# Fitting a helical minibinder to ATP synthase subunit delta

The site on Escherichia coli ATP synthase subunit delta poses a problem of mixed chemistry: nonpolar side chains on its helices lie among glutamates, amides and loop backbone. A binder has to cover the greasy surface without leaving those polar groups cut off from both water and hydrogen-bond partners. The variants compared here belong to a 66-residue minibinder that meets the site with two helices.

Target sequence: MSEFITVARPYAKAAFDFAVEHQSVERWQDMLAFAAEVTKNEQMAELLSGALAPETLAESFIAVCGEQLDENGQNLIRVMAENGRLNALPDVLEQFIHLRAVSEATAEVDVISAAALSEQQLAKISAAMEKRLSRKVKLNCKIDKSVMAGVIIRAGDMVIDGSVRGRLERLADVLQS

Starting binder sequence: SESPSARRIKLAMMKNIRKKIKELKAKIKALKAAGAEREPELRKELDAAEEILRILQKFYREFAKA

The predicted pose of the binder on its target:
């Protein structure tokens, strides 16, 4: 009641960002759905409300989940247990599903450059891409010194390669013909 | 009463618990054979495994009744 930010939000965001990076959003949603249902089981609810040490609680919970959690899912359980937050798993699932729905309505745009871009540069790129794609965009900034200078912008199958590396590669291809 | 998906999850939980109980019993046996009752680091590992085994056995008994 006194807090405006749910306890579950940081865990959901972390799980979602990891899942997107590793192309495993479906698997993560399935894992979270199973774990959330386990927390609702009467016998498990008794364990969660008890006085077990966090490490023991985590390993017991992981044992109950078995094959339904991979190593990354198990690590989330250990972190949440350490912080006394396993009861938030149903809320984590709900927030994860929300993040997924928002993400699917938002275009992901990778911006690859040799050095960090300023906020002003990123704002210009975001605005240009929103206009081009007719959608909201999320910029994912990545540093790759092999670009040399300029930027590579990638949105789905679309690639705009304004890098010095890209220009040199195209020149090399022409010279080898 | 329970939804079909909740019942399916309960069955998976029981299967997972049975498998882990078997694994823990084997681990405990191996630790004792390695002298864990006398070795401080192995004793901690033995104690942790025995605690989890006890928890899961109790869980399984109560779960099977429901």
């Amino acid at each position: 009641m006194s807090e405006f930010i749910t306890v579950a939000r940081p865990y959901a965001k972390a799980a979602f960002d990891f899942a997107v990076e590793h192309q495993s959003v479906e698997r993560w949603q399935d894992m979270l759905a199973f774990a959330a249902e386990v927390t609702k089981n009467e016998q498990m609810a008794e364990l969660l409300s008890g006085a077990l040490a966090p490490e023991t609680l985590a390993e017991s919970f992981i044992a109950v989940c078995g094959e339904q959690l991979d190593e990354n899912g198990q690590n989330l359980i250990r972190v949440m247990a350490e912080n006394g937050r396993l009861n938030a798993l149903p809320d984590v699932l709900e927030q994860f599903i929300h993040l997924r729905a928002v993400s699917e309505a938002t275009a992901e745009v990778d911006v690859i450059s040799a050095a960090a871009l300023s906020e002003q540069q990123l704002a210009k790129i975001s605005a240009a891409m929103e206009k081009r794609l007719s959608r909201k965009v999320k910029l994912n900034c990545k540093i790759d010194k092999s670009v040399m200078a300029g930027v590579i912008i990638r949105a789905g199958d679309m690639v705009i390669d304004g890098s010095v590396r890209g220009r040199l590669e195209r020149l090399a291809d022409v010279l080898q013909s | 009463s329970e939804s079909p998906s909740a019942r399916r999850i309960k069955l998976a939980m029981m299967k997972n618990i049975r498998k882990k109980i078997k694994e823990l019993k084997a681990k405990i046996k191996a630790l004792k054979a390695a002298g864990a009752e006398r070795e401080p680091e192995l004793r901690k590992e033995l104690d942790a495994a025995e605690e989890i085994l006890r928890i899961l056995q109790k869980f399984y008994r109560e779960f099977a009744k429901a």

All structures and effects on binding are computed estimates, and none has been tested by experiment. Each round edits the parent sequence, meaning the best design so far, and is judged against it.

## Round 1: I17L/F63W

Binder Ile17, on helix 1, rests on target Val64, while Phe63, on helix 2, lies against target Asn41 and Gln43. With I17L/F63W, predicted affinity decreases, and the parent sequence stays. Leu17 keeps the Val64 contact and Trp63 hydrogen-bonds to both target amides, but binder Glu51 loses its hydrogen bond to target Thr56. The larger ring may shift helix 2, although neither edit is tested alone.

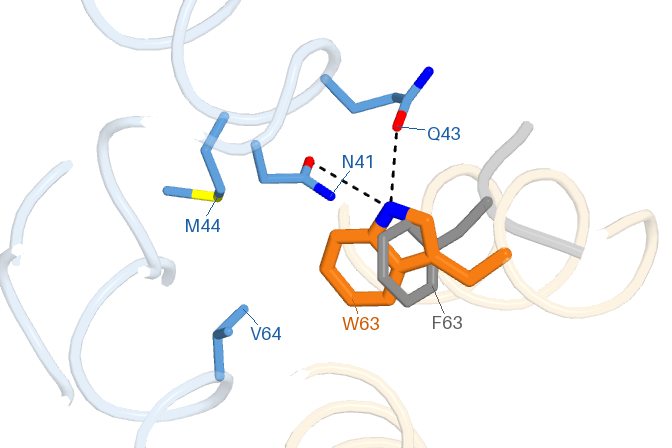
F63W beside target Asn41, Gln43, Met44 and Val64, with the old side chain gray, the new one orange and target residues blue. These views use one predicted model apiece and draw its polar contacts as dashes; some don't hold up in repeat predictions, and the text doesn't count them.

## Round 2: A12I/I52L/I55V/E62Q

On binder helix 1, Ala12 touches target Phe34. On helix 2, Ile52 meets target Glu59, Ile55 meets target Leu47 and Leu52, and Glu62 grazes target Gln43. The variant is predicted to bind more tightly and becomes the parent sequence.

Ile12 stays on Phe34, binder Leu52 and Leu56 both reach target Ser60, Val55 keeps only target Leu52, and Gln62 remains marginal. Fuller nonpolar cover of Phe34 could explain the gain, but no single edit can take the credit.

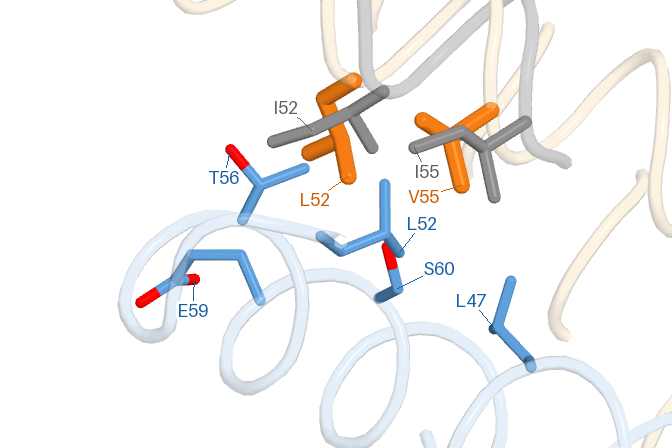
I55V and I52L with target Leu47, Leu52, Thr56, Glu59 and Ser60.

## Round 3: M13F/N16F/L56Y/F59Y

Binder Met13 sits among target Val38, Asn41 and Val64, and Asn16 hydrogen-bonds to target Gln68 and the backbone of Val64 and Cys65. Binder Leu56 covers target Ser60 and Ala63, while Phe59 covers target Gln43, Met44 and Leu47. The modelled interface deteriorates sharply, and the edits are dropped. The binder cannot be placed reliably, perhaps because four larger aromatic side chains overfill the interface.

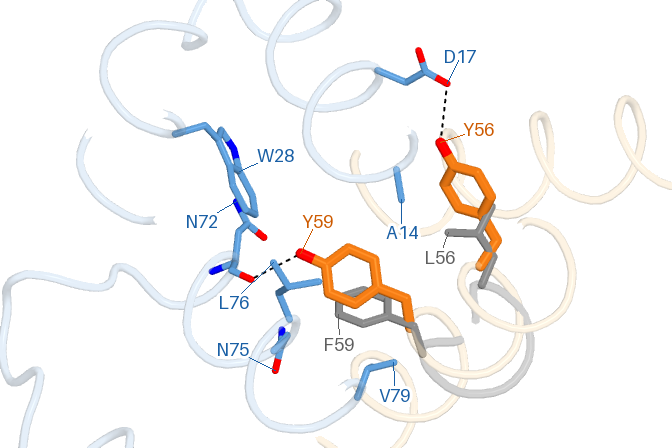
F59Y and L56Y, with the parent binder overlaid on the variant's pose, near target Trp28, Asn72, Leu76 and Val79.

## Round 4: N16F/Q62R

These edits replace binder Asn16, with its hydrogen bonds to the target backbone, and Gln62, which brushes target Gln43. Predicted affinity decreases greatly, so the parent sequence stands. Phe16 lies along target Val64 to Glu67, and Arg62 forms a salt bridge with target Glu46. A phenyl ring cannot replace the amide's hydrogen bonds, and that loss probably outweighs the added contacts.

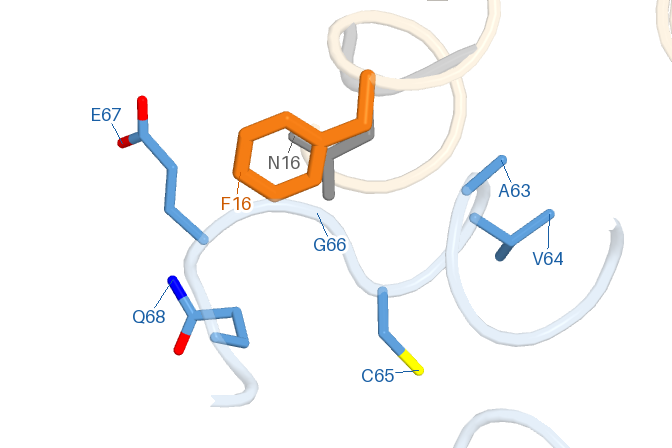
N16F beside target Ala63 through Gln68.

## Round 5: V55H/Q62S

Binder Val55 touches target Leu52, and Gln62 only skims target Gln43. Predicted affinity is essentially unchanged, and the edits are not kept. His55 contacts target Leu47, Leu52 and Thr56 and hydrogen-bonds to Ser60, while binder Ser62 stays peripheral. The cost of stripping water from histidine may cancel what its contacts add.

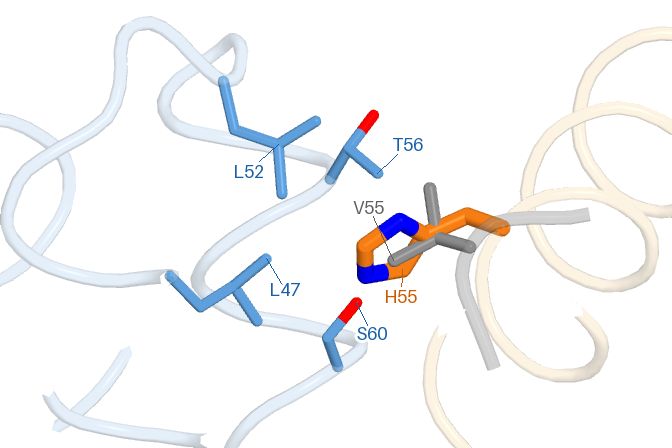
V55H with target Leu47, Leu52, Thr56 and Ser60.

## Round 6: I9R/M13G/K20M/V55Y

Binder Ile9 lies on target Phe34 and Glu37, Met13 on target Val38, Asn41 and Val64, Lys20 on target Ala63, and Val55 on target Leu52. This combination is predicted to bind far more weakly and is set aside. Its pose is too uncertain to assign contacts. Glycine removes the methionine's packing and tends to destabilize helices, one plausible cause among several.

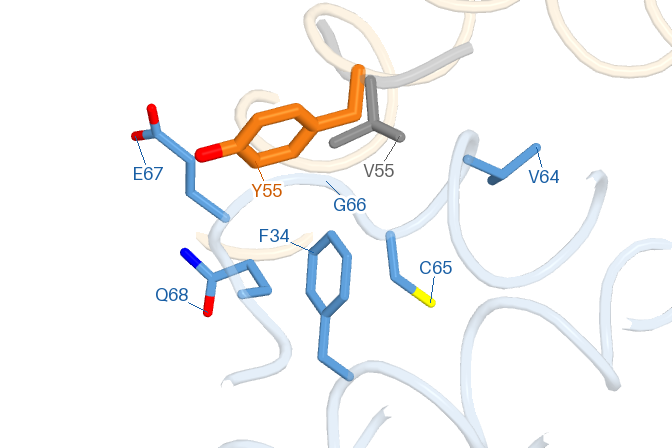
V55Y, with the parent binder overlaid on the variant's pose, near target Phe34 and Val64 through Gln68.

## Round 7: M13N/N16W/E51L/V55Q

Binder Met13 and Asn16 share target Val64, Glu51 just reaches target Thr56, and Val55 meets target Leu52. A large decrease in predicted affinity leaves the parent sequence in place. No dependable binding geometry emerges. Making two nonpolar contacts polar while removing the Asn16 amide probably mismatches the surface at several points.

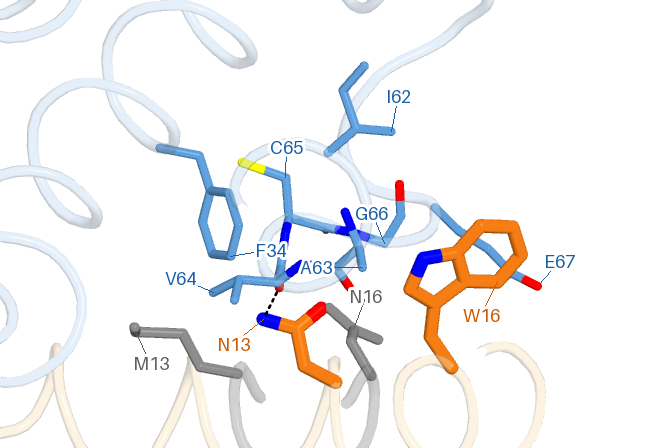
N16W and M13N with target Phe34 and Ile62 through Glu67.

## Round 8: K19H/F59W/Q62F/F63Q

Binder Lys19 forms a salt bridge with target Glu67. Binder Phe59, Gln62 and Phe63 gather around target Gln43, with Phe59 also on target Met44 and Leu47. The modelled interface deteriorates badly, and nothing carries forward.

His19 has no lasting partner, and Trp59 trades target Met44 for Asn41. Phe62 leans on target Gln43, and Gln63 hydrogen-bonds to target Asn41 and Gln43. These additions apparently cannot repay the lost salt bridge and methionine contact.

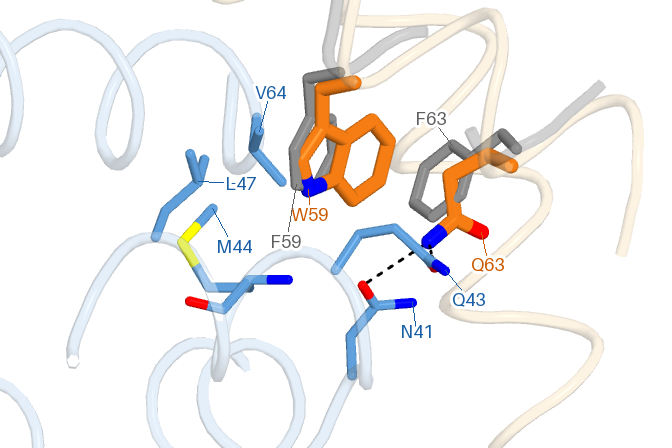
F59W and F63Q with target Asn41, Gln43, Met44, Leu47 and Val64.

## Round 9: L56R/F59L

Binder Leu56 rests on target Ser60 and Ala63, and Phe59 spans target Gln43, Met44 and Leu47. The pair is predicted to bind much more weakly and is discarded. Arg56 keeps only Ala63, Leu59 falls short of Leu47, and binder Ile17 loses target Val64. A charge within the packed surface and a shorter reach at position 59 may both contribute.

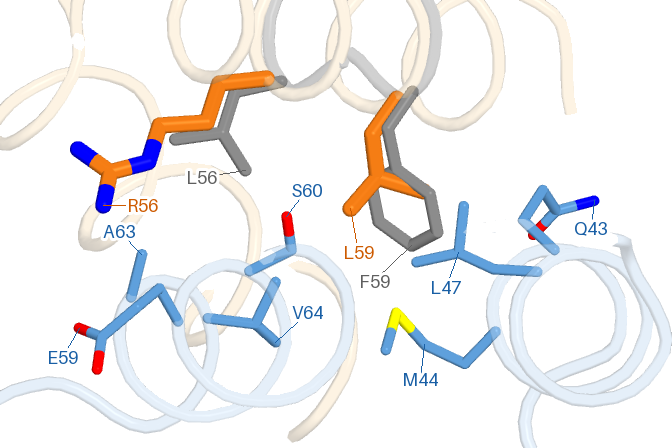
F59L and L56R with target Gln43, Met44, Leu47, Ser60 and Ala63.

## Round 10: S5R/K10R/A66V

Binder Ser5 and Lys10, on helix 1, make no persistent target contact, and the terminal Ala66 grazes target Gln43. Predicted affinity increases slightly, and all three edits enter the parent sequence. Arg5 lies against target Glu37 and forms a salt bridge with it, whereas Arg10 and Val66 find no steady partner. The new charge pair is the likeliest contributor, though it is not isolated.

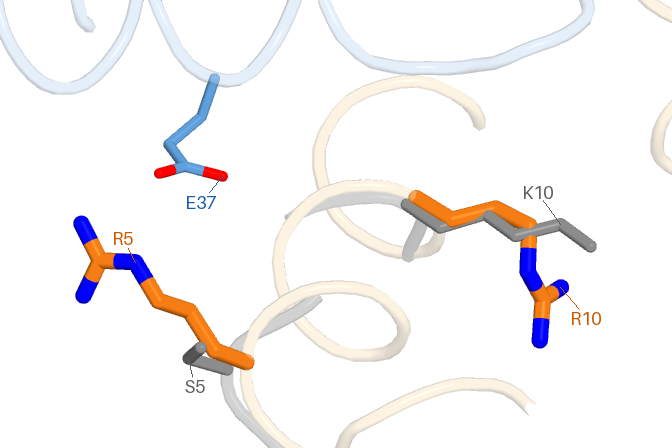
S5R and K10R with target Glu37.

## Round 11: I9R/M13W

Binder Ile9 contacts target Phe34 and Glu37, and one turn along, Met13 contacts target Val38, Asn41 and Val64. Here predicted affinity decreases steeply, and the parent sequence is retained. Arg9 leaves Phe34 and pairs with Glu37, which binder Arg5 loses. Trp13 spreads onto Phe34 and Glu37, while binder Asn16 loses its packing against Val64. The salt bridge thus seems merely relocated, and the indole may crowd its neighbours.

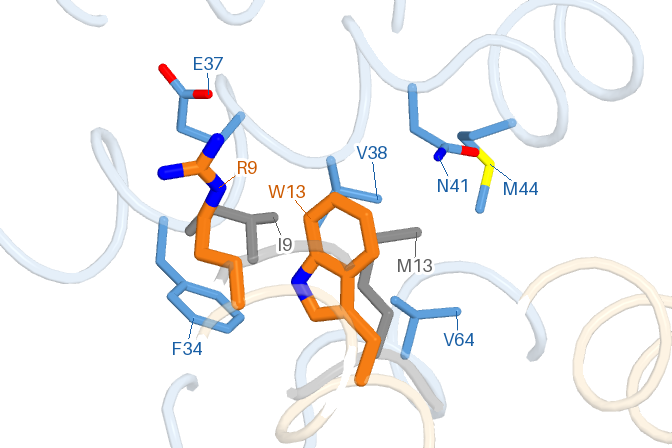
M13W and I9R with target Phe34, Glu37, Val38, Asn41 and Val64.

## Round 12: I9V/F63L

Both edits shrink binder side chains: Ile9, against target Phe34 and Glu37, and Phe63, against target Asn41 and Gln43. The modelled interface improves slightly, making this the parent sequence. Val9 keeps the same partners, and Leu63 retains only Gln43. The contacts do not explain the gain.

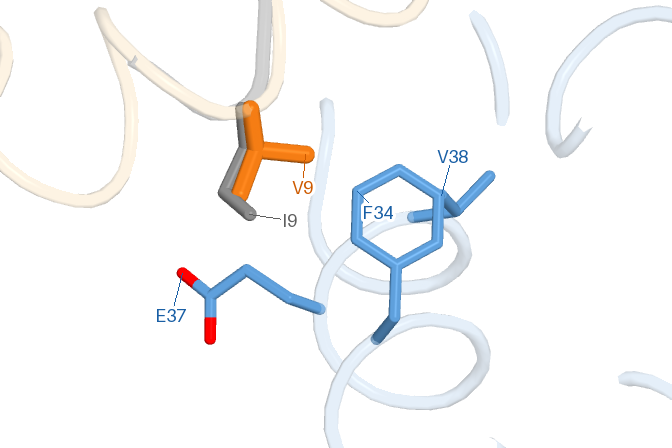
I9V with target Phe34, Glu37 and Val38.

## Round 13: V9L/E51S

Binder Val9 touches target Phe34 and Glu37, and Glu51 now rests on target Thr56. The variant is predicted to bind about as tightly as the parent sequence, which stays. Leu9 gains target Val38 as binder Met13 loses it, and Ser51 scarcely reaches Thr56. Packing appears to be redistributed without net benefit.

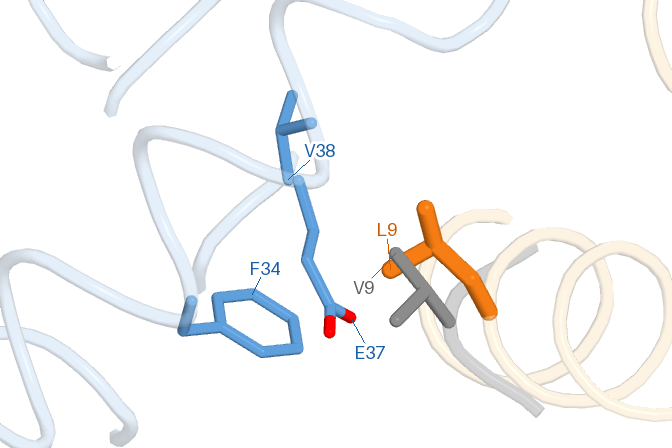
V9L with target Phe34, Glu37 and Val38.

## Round 14: R10T/N16E

Binder Arg10 brushes target Asn41, while Asn16 hydrogen-bonds to target Gln68 and the Val64 and Cys65 backbone. Predicted affinity decreases, and neither edit is kept. Thr10 remains marginal. Glu16 touches target Cys65 and Gly66 without those hydrogen bonds and sits near target Glu67, and binder Arg5 loses its salt bridge. Charge repulsion and the missing amide donor are likely causes.

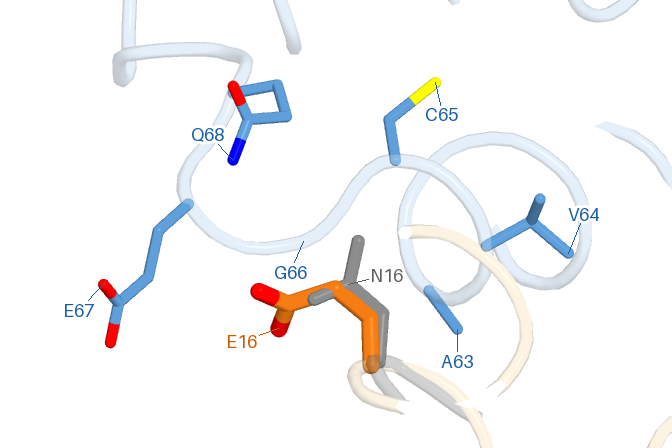
N16E beside target Ala63 through Gln68.

## The final design and what the target favors

The best design is the round 12 variant, which carries S5R/I9V/K10R/A12I/I52L/I55V/E62Q/F63L/A66V. It is predicted to bind far more tightly than the start, with a confidently modelled interface.

Final binder sequence: SESPRARRVRLIMMKNIRKKIKELKAKIKALKAAGAEREPELRKELDAAEELLRVLQKFYRQLAKV

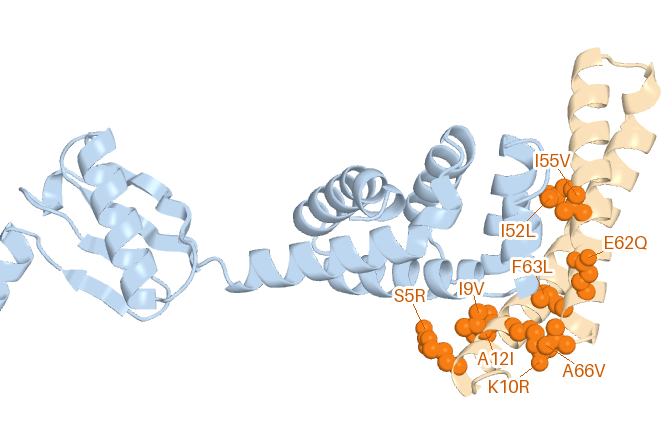
The whole final complex, with the target pale blue, the binder pale orange and side chains that differ from the start as orange spheres.

On binder helix 1, the predictions favor moderately sized nonpolar side chains: Val9 and Ile12 on target Phe34, Met13 between target Val38 and Val64, and Ile17 on Val64. They also favor a small amide at position 16 to hydrogen-bond with the target backbone, since every variant replacing Asn16 fares worse, albeit alongside other edits. At the edges, positive Arg5 and Lys19 pair with target Glu37 and Glu67.

On helix 2, the favored arrangement puts Leu56 over target Ser60 and Ala63, and Phe59 across target Met44, Leu47 and Val64. Aliphatic residues suffice at binder positions 52, 55 and 63, and positions 51 and 62 appear tolerant.

The predictions argue against arginine at binder positions 9 or 56, aromatic or much smaller residues at 13, a ring or an acid at 16, and replacing Phe59, though all of this evidence comes from combined edits. Extra contacts elsewhere do not appear to compensate for disturbing these positions.